Scientist: The target is a Fic family protein from Bacteroides, possibly just one domain of it.
Target sequence: MVEKEHLSTTQVENLIAVIGENTYSVTEMMEKLQLNNRRYFTKEYLKIAVTEGQVEPIYPESPNHPRQKYRLTDKGKGLLQ
Starting nanobody: QVQLVETGGGLVQAGGSLRLSCVASGGTSSIFNIGWFRQAPGKERDFVAGIFWRSGATYYQDSVKGRFTISRDNAKNTVYLQMNSLKPEDTAVYYCKAKVRVSSTGLDLADVWGRGTLVTVSS

Here is the predicted structure of the unmutated complex.
């Protein structure tokens, strides 16, 4: 079952709540979470949420795309309902 | 078996405030999140606001941001919806819903609904 990792970290829960129905850059997500350390954010929030299938990049074929943004997957949105 | 009971509904004039309460009992350690939904006559049940049980993170439907606040009292297993600046279009039956972990499978979430409380906002 895709949901076998139900309990995301509290950091990931905060990220999911912040994104909602929006599409945000790393800078925008960090601003809303009031974080200023990009490496910490990527490691403890973003990479986990993407690996767990809750958040996805809009340019998946180009991980370092200069205009990369992120949104909730259907799985991620389902947690907010 | 998680059970939810809503209270606090009633009649209020436009511009007024109400606070709804959702009291959770039975197996509350299995709760993943709690949310408020509302259903106006002839309409589908719509999400209003929610809170993650562990982290306390909150999220809101755009139409209520800035007017409604969801919160939790840890000691009372109670979730509140503070509704300010009420408008006639906020008139609806308000339902509390919990997503709960199903321990027998360990992996799935199930929905538990309260019976609802009526909020009427007069002009």
């Amino acid at each position: 079952m895709v949901e076998k990792e139900h309990l995301s970290t509290t950091q990931v829960e905060n990220l999911i709540a912040v994104i909602g129905e929006n599409t945000y850059s790393v800078t925008e997500m960090m601003e809303k979470l009031q974080l200023n350390n990009r490496r910490y954010f990527t490691k403890e929030y973003l990479k986990i949420a993407v690996t767990e299938g809750q958040v996805e990049p809009i340019y998946p074929e180009s991980p370092n795309h200069p205009r990369q943004k992120y949104r909730l997957t259907d799985k991620g949105k389902g947690l907010l309902q | 078996q998680v059970q939810l009971v809503e209270t606090g509904g009633g009649l209020v004039q436009a511009g007024g405030s109400l606070r709804l309460s959702c009291v959770a009992s039975g197996g509350t350690s299995s709760i993943f999140n709690i949310g408020w939904f509302r259903q106006a006559p002839g309409k589908e049940r719509d999400f209003v606001a929610g809170i993650f049980w562990r982290s306390g993170a909150t999220y809101y439907q755009d139409s209520v941001k800035g007017r409604f606040t969801i919160s939790r009292d840890n000691a009372k297993n109670t979730v509140y919806l503070q509704m300010n600046s009420l408008k006639p279009e906020d008139t609806a039956v308000y339902y509390c819903k919990a997503k709960v972990r199903v321990s027998s499978t360990g992996l799935d979430l199930a929905d538990v609904w309260g019976r609802g409380t009526l909020v009427t906002v007069s002009s």
Structures and outcomes alike are computed, not measured: each change's effect is inferred from how a structure prediction model scores the interface.

Scientist: The first candidate pairs Y59→Q in CDR2 with L109→F in CDR3, numbering straight along the chain. What happens?

Colleague: The predicted effect is negative, so the starting design remains the incumbent. Y59 rests its ring on the target's A17 and L80, while L109 only grazes the target's L79. With both changes, the model no longer places the interface confidently. Glutamine is polar and has no ring, which probably suits that greasy patch less well, though the pair can't be split.

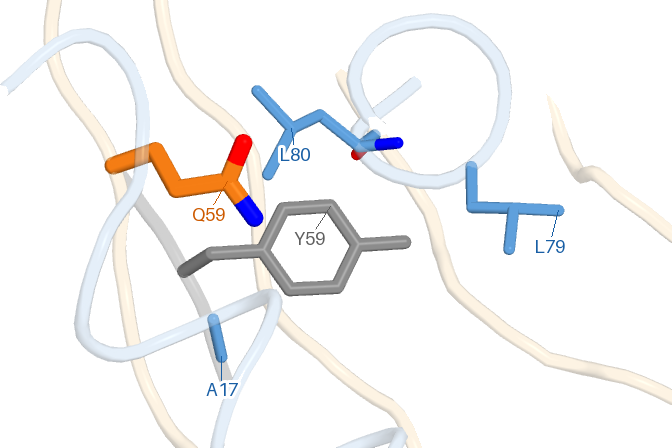
Close-up of Y59→Q near the target's A17, L79 and L80, with the old side chain gray, the new one orange and the target's residues blue. The close-ups each come from a single predicted structure, whose polar contacts are dashed; the description keeps to bonds found in a majority of the models.

Scientist: Next, two CDR2 changes: F52→S and R54→E.

Colleague: Negative again, by prediction, and the incumbent stays. F52 lies against the target's E13 and L80; R54 makes only light contact with the target's S8, T10 and E13. The variant gets no reliable placement. Serine gives up a large aromatic surface, and glutamate puts a negative charge near the target's own E13, so either change could plausibly hurt.

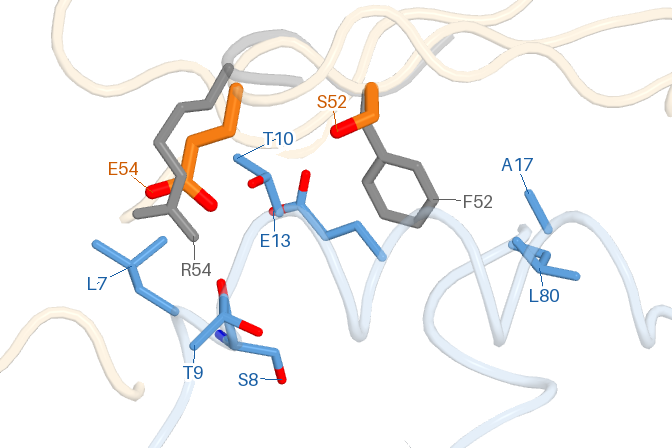
Close-up of F52→S and R54→E, laid onto the earlier design's pose, near the target's S8, T10, E13 and L80.

Scientist: And S55→R in CDR2 with L107→F in CDR3?

Colleague: This candidate is set aside, its predicted effect being negative. S55 touches the target's T10 and E13 and hydrogen-bonds to E13, while L107 sits against the target's K4. Neither new side chain is placed with confidence. Arginine's charge is opposite to E13's, so charge alone doesn't account for the loss; its bulk in a serine-sized space may.

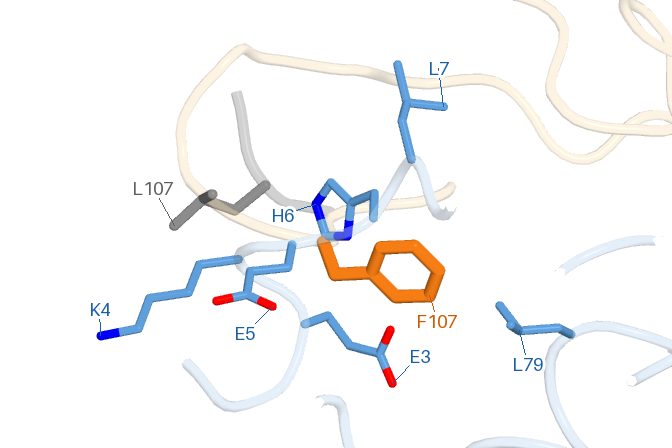
Close-up of L107→F, laid onto the earlier design's pose, near the target's K4, E5, H6 and L7.

Scientist: Now A57→Y in CDR2 and R101→K in CDR3.

Colleague: The predicted effect is negative. A57 is a small residue resting on the target's N14, and R101 has no lasting contact with the target. The model loses confidence in the pose once both are changed. Tyrosine is far larger than alanine, so crowding at N14 is a reasonable guess. The incumbent is unchanged.

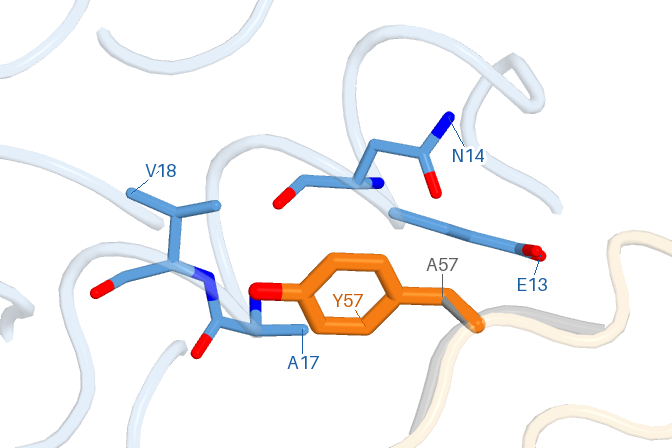
Close-up of A57→Y, laid onto the earlier design's pose, near the target's E13, N14 and A17.

Scientist: What about F52→Y together with S55→D, both in CDR2?

Colleague: Here too the prediction is negative, and nothing carries forward. F52 covers the target's E13 and L80, and S55 bonds to E13. Tyrosine keeps the ring, so the more obvious suspect is aspartate, whose negative charge would face E13's. That remains an inference, since the two changes come together and the variant has no dependable pose.

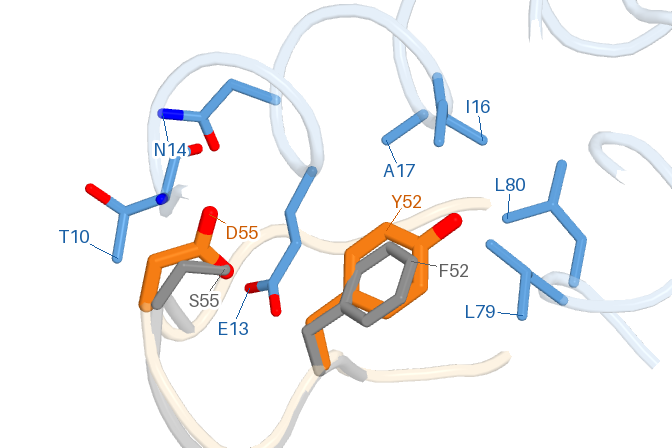
Close-up of F52→Y and S55→D, laid onto the earlier design's pose, near the target's T10, E13 and L80.

Scientist: The next candidate has N33→S in CDR1 and K99→L in CDR3.

Colleague: Its predicted effect is negative. In the incumbent, N33's side chain hydrogen-bonds to the backbone of the target's L79, and K99's does the same at Q81, which it also rests against. No trustworthy interface is predicted for the variant. Leucine can't form a side-chain hydrogen bond, so losing K99's bond may be part of it. The incumbent holds.

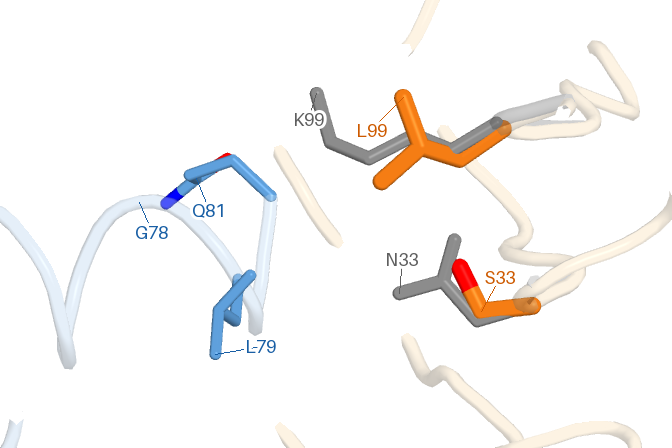
Close-up of K99→L and N33→S, laid onto the earlier design's pose, near the target's G78, L79 and Q81.

Scientist: R54→K and Y59→E, again in CDR2?

Colleague: Negative, according to the model. R54 lightly touches the target's S8, T10 and E13, and Y59 lies on A17 and L80. Lysine keeps the positive charge, whereas glutamate brings a negative one to a largely nonpolar patch, which looks the likelier problem. The pose is uncertain, the two effects aren't separated, and the incumbent stays.

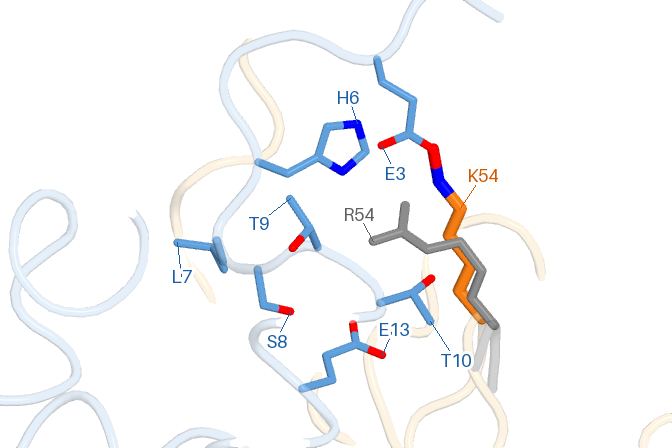
Close-up of R54→K near the target's S8, T10 and E13.

Scientist: Then F52→E with Y59→M.

Colleague: The incumbent survives this one as well, because the predicted effect is negative. These neighbors share the target's L80, with F52 also on E13 and Y59 also on A17. The model can't settle the altered pair. A glutamate beside E13 sets like charges together, while methionine stays nonpolar but loses the ring.

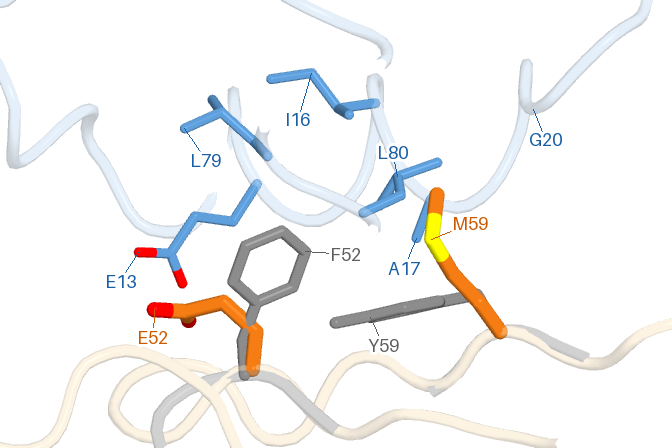
Close-up of Y59→M and F52→E, laid onto the earlier design's pose, near the target's E13, A17 and L80.

Scientist: F52→K, which reverses that charge, and L107→Y in CDR3?

Colleague: Still a negative predicted effect. Lysine could in principle attract the target's E13, yet no confident placement results. A likely reason is that a charged chain replaces the aromatic surface F52 lays on L80. L107→Y, at the target's K4, may contribute too. Neither change is kept.

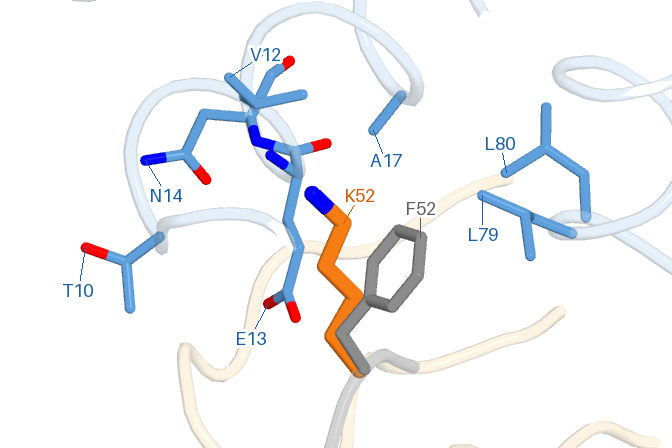
Close-up of F52→K, laid onto the earlier design's pose, near the target's E13, A17 and L80.

Scientist: Next come A57→H in CDR2 and L107→M in CDR3.

Colleague: The effect is predicted to be negative, leaving the incumbent in place. A57 sits on the target's N14 and L107 on the target's K4. Histidine, like tyrosine before it, is much bulkier than alanine, so space may again be short. Leucine to methionine is a mild swap, and the contacts don't show whether it matters.

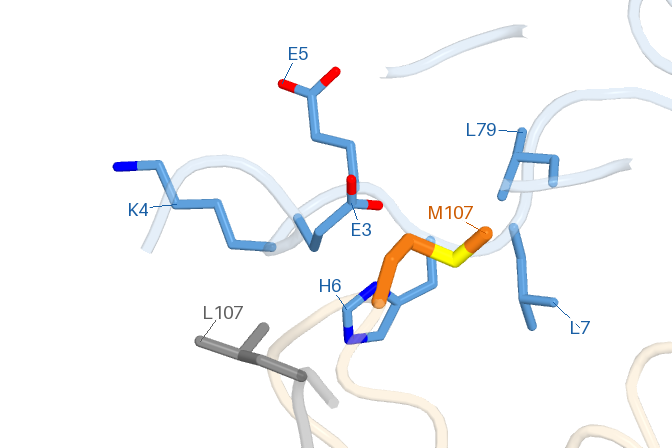
Close-up of L107→M, laid onto the earlier design's pose, near the target's K4, E5, H6 and L7.

Scientist: Now F32→Y in CDR1 with R101→Y in CDR3.

Colleague: The predicted effect is strongly positive, and both changes carry forward into a new incumbent. F32 rests on the target's L7 and L79; Y32 keeps L79 and reaches S8. R101 has no steady partner, but Y101 lies against L7. K99 and L107 lose their packing on Q81 and K4, so the gain isn't free. An aromatic ring probably suits L7 better than a charged arginine does, though the pair shares the credit.

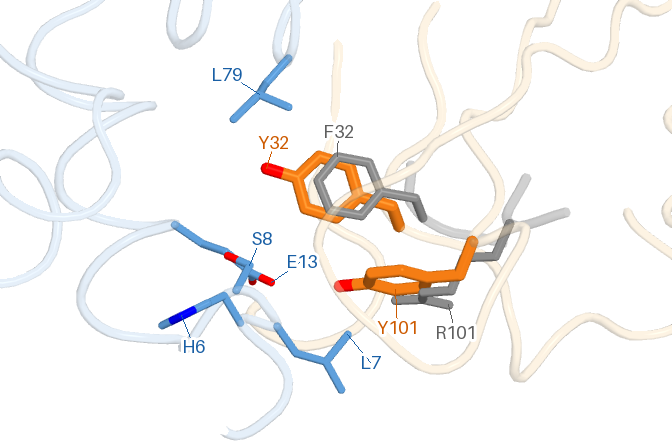
Close-up of F32→Y and R101→Y near the target's L7, S8 and L79.

Scientist: On that incumbent, S55→N in CDR2 and G106→F in CDR3?

Colleague: Strongly negative, on the prediction. S55 touches the target's T10 and E13 and hydrogen-bonds to E13, while G106 brushes H6 and L7. The confident pose disappears. Phenylalanine is very large where glycine has no side chain at all, so a clash is plausible, but S55→N may share the blame. Both are dropped.

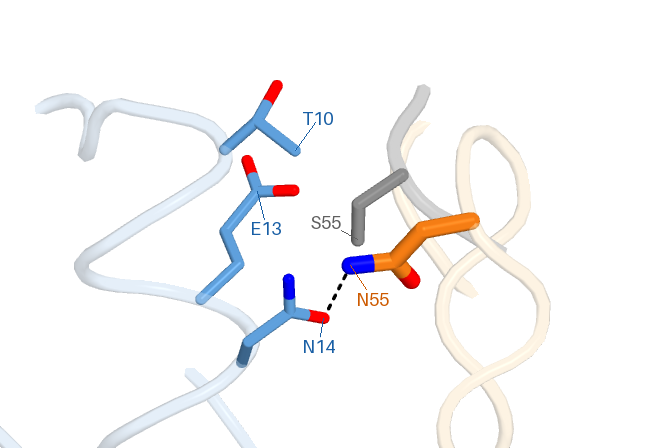
Close-up of S55→N near the target's T10, E13 and N14.

Scientist: T58→L in CDR2 and S104→I in CDR3?

Colleague: The predicted effect is positive, and both join the incumbent. Their own contacts hardly explain it: L58 touches the target's A17 as lightly as T58 did, and I104 merely grazes K4. The clearer differences lie elsewhere. Y32 now rests on L7 rather than S8, and R54 packs against H6 and hydrogen-bonds to it. How the two changes lead to that isn't evident.

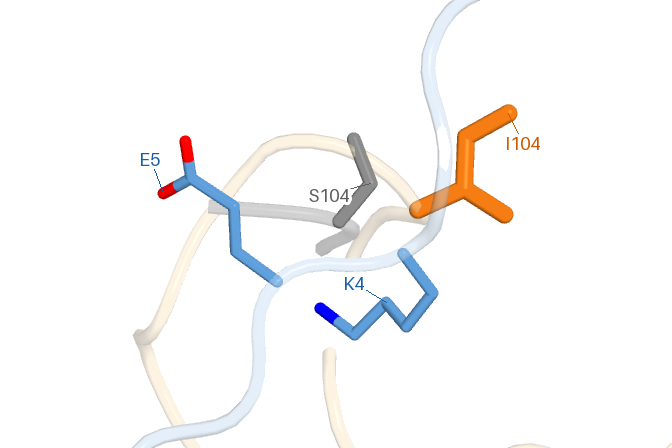
Close-up of S104→I near the target's K4 and E5.

Scientist: N33→V in CDR1 with R54→S in CDR2?

Colleague: A strongly negative predicted effect. N33 still bonds to L79's backbone, and R54 is now a hub: it forms a salt bridge with the target's E13, hydrogen bonds to H6 and S8's backbone, and packing on H6 and T10. Valine's side chain can't hydrogen-bond and serine carries no charge, so both losses could count. The incumbent stands.

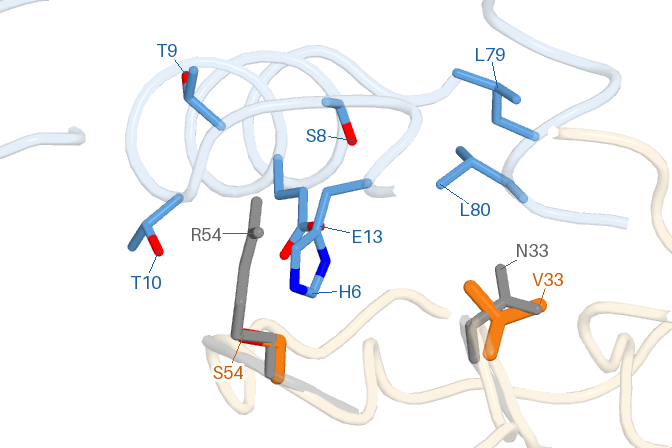
Close-up of R54→S and N33→V near the target's H6, S8, E13 and L79.

Scientist: What do Y32→K in CDR1 and Y101→H in CDR3 do?

Colleague: The predicted effect is negative, even though K32 gains a salt bridge with the target's E13. Against that, Y32's packing on L7 and L79 goes, as does its hydrogen bond to S8. H101 keeps none of Y101's contacts with K4, H6 and L7, and R54 loses part of its grip. One new charge pair apparently doesn't repay two lost tyrosines. The incumbent is kept.

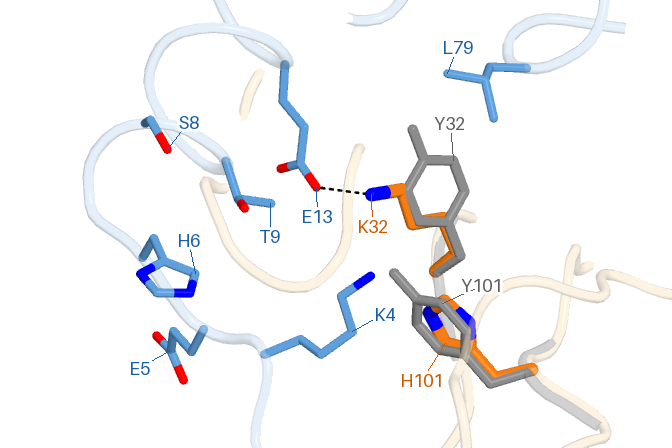
Close-up of Y32→K and Y101→H near the target's H6, S8, E13 and L79.

Scientist: R54→N in CDR2 and L109→I in CDR3?

Colleague: Negative once more, in the model's estimate. N54 has no steady contact, so R54's salt bridge to E13 and its bonds to H6 and S8 vanish. I109 rests on the target's L7 just as L109 did. F52, Y59 and D62 pick up some packing, but Y101 lets go of H6, and two CDR3 backbone bonds to K4 are lost. Asparagine is shorter and uncharged, which fits the loss at E13. Neither change stays.

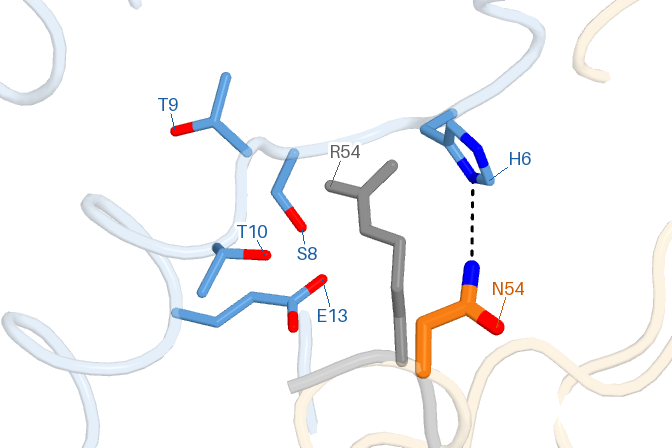
Close-up of R54→N near the target's H6, S8, T10 and E13.

Scientist: Y32→L and N33→I, side by side in CDR1?

Colleague: Strongly negative, as predicted. L32 only skims the target's E13 and L79, giving up L7 and the bond to S8. I33 does pack against L79, but its side chain can't replace N33's hydrogen bond to that residue's backbone. Nonpolar bulk alone seems a poor substitute for these two polar-capable side chains. The incumbent remains.

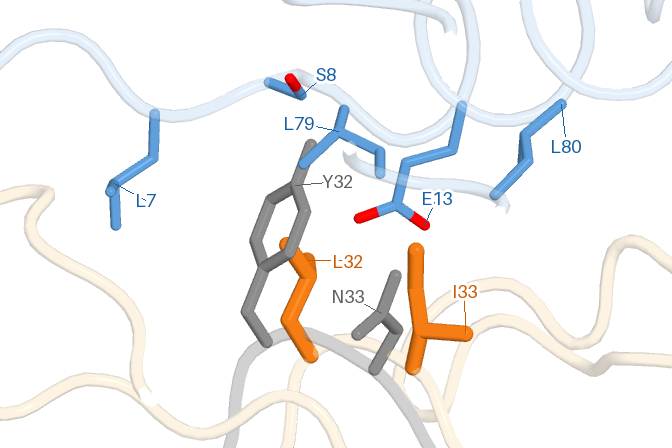
Close-up of Y32→L and N33→I near the target's L7, S8, E13 and L79.

Scientist: S55→G in CDR2 with S103→E in CDR3?

Colleague: The predicted effect is positive, and both changes are carried forward. That is surprising at position 55, where glycine gives up the hydrogen bonds to E13 and only brushes T10 and E13. E103 keeps its backbone bond to the target's K4, and its negative charge may suit that lysine, although no salt bridge is predicted. F52 also gains I16, while F47 loses Q81.

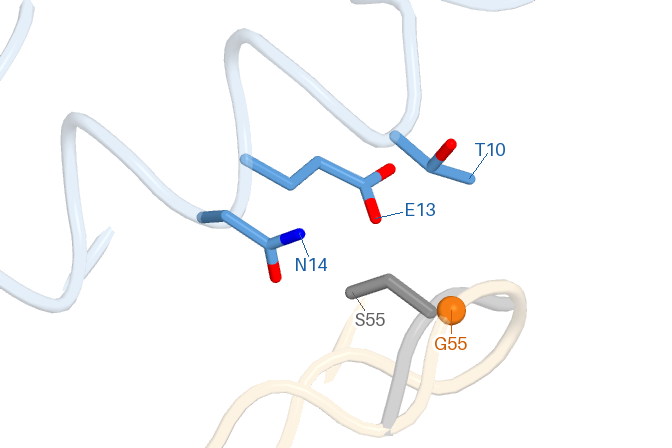
Close-up of S55→G near the target's T10, E13 and N14.

Scientist: And R54→W in CDR2 with Y101→S in CDR3?

Colleague: The predicted effect is strongly negative. R54 holds E13, H6 and S8, while Y101 packs on K4, H6 and L7 and bonds to L7's backbone. The variant has no convincing pose. Tryptophan is large but uncharged, so it can't restore the salt bridge, and serine is too small to cover what tyrosine covers. The incumbent is retained.

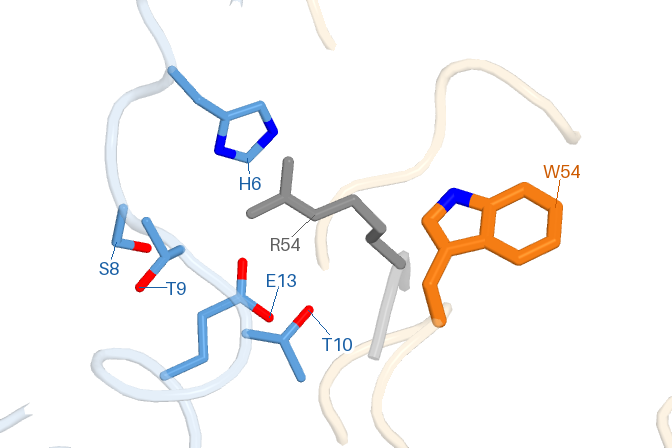
Close-up of R54→W near the target's H6, S8, T10 and E13.

Scientist: So which design finishes as the best?

Colleague: The one carrying F32→Y, R101→Y, T58→L, S104→I, S55→G and S103→E. It is predicted to be far better than the start, with a confident interface.
Final design: QVQLVETGGGLVQAGGSLRLSCVASGGTSSIYNIGWFRQAPGKERDFVAGIFWRGGALYYQDSVKGRFTISRDNAKNTVYLQMNSLKPEDTAVYYCKAKVYVEITGLDLADVWGRGTLVTVSS

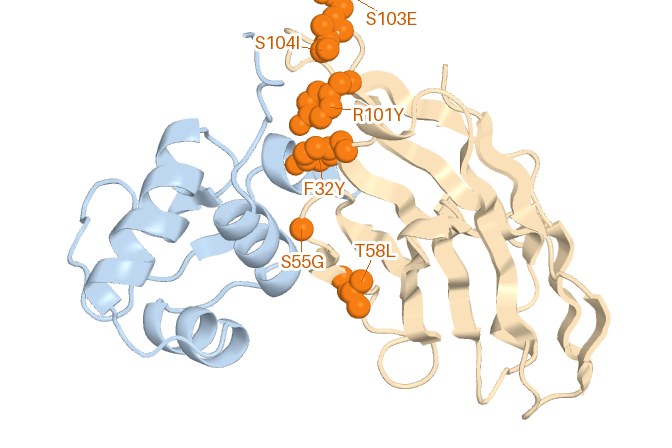
The whole final complex, with the target in pale blue, the binder in pale orange and the side chains that differ from the start as orange spheres.

Scientist: What does this target want from a binder?

Colleague: The predictions favor tyrosine at 32 and 101, where rings cover the target's L7 and their neighbors; lysine, leucine, histidine and serine replacements all came in losing pairs. They favor arginine at 54, for E13, H6 and S8: none of E, K, S, N or W held up there. F52 and Y59 look best left as aromatics over A17 and L80, and N33 as the polar partner for L79's backbone.

Scientist: And the smaller positions?

Colleague: Keep 57 small beside N14, since tyrosine and histidine both lost. At 55, glycine is accepted while arginine, aspartate and asparagine are not, so small seems safer than bulky or acidic, and the serine's bond to E13 looks dispensable. In CDR3, leucine at 107 outlasted phenylalanine, tyrosine and methionine. K99 and G106 are also best kept, though each was tested only once. Glutamate at 103, near K4, is promising but unproven on its own, as are leucine at 58 and isoleucine at 104.

Scientist: What should be avoided?

Colleague: Negative charge facing E13, polar or charged swaps in the aromatic patch, and trading R54 or the tyrosines for a single new contact. Every change was tested in a pair, so these are leanings rather than isolated effects, and whether any of these designs really binds is unknown.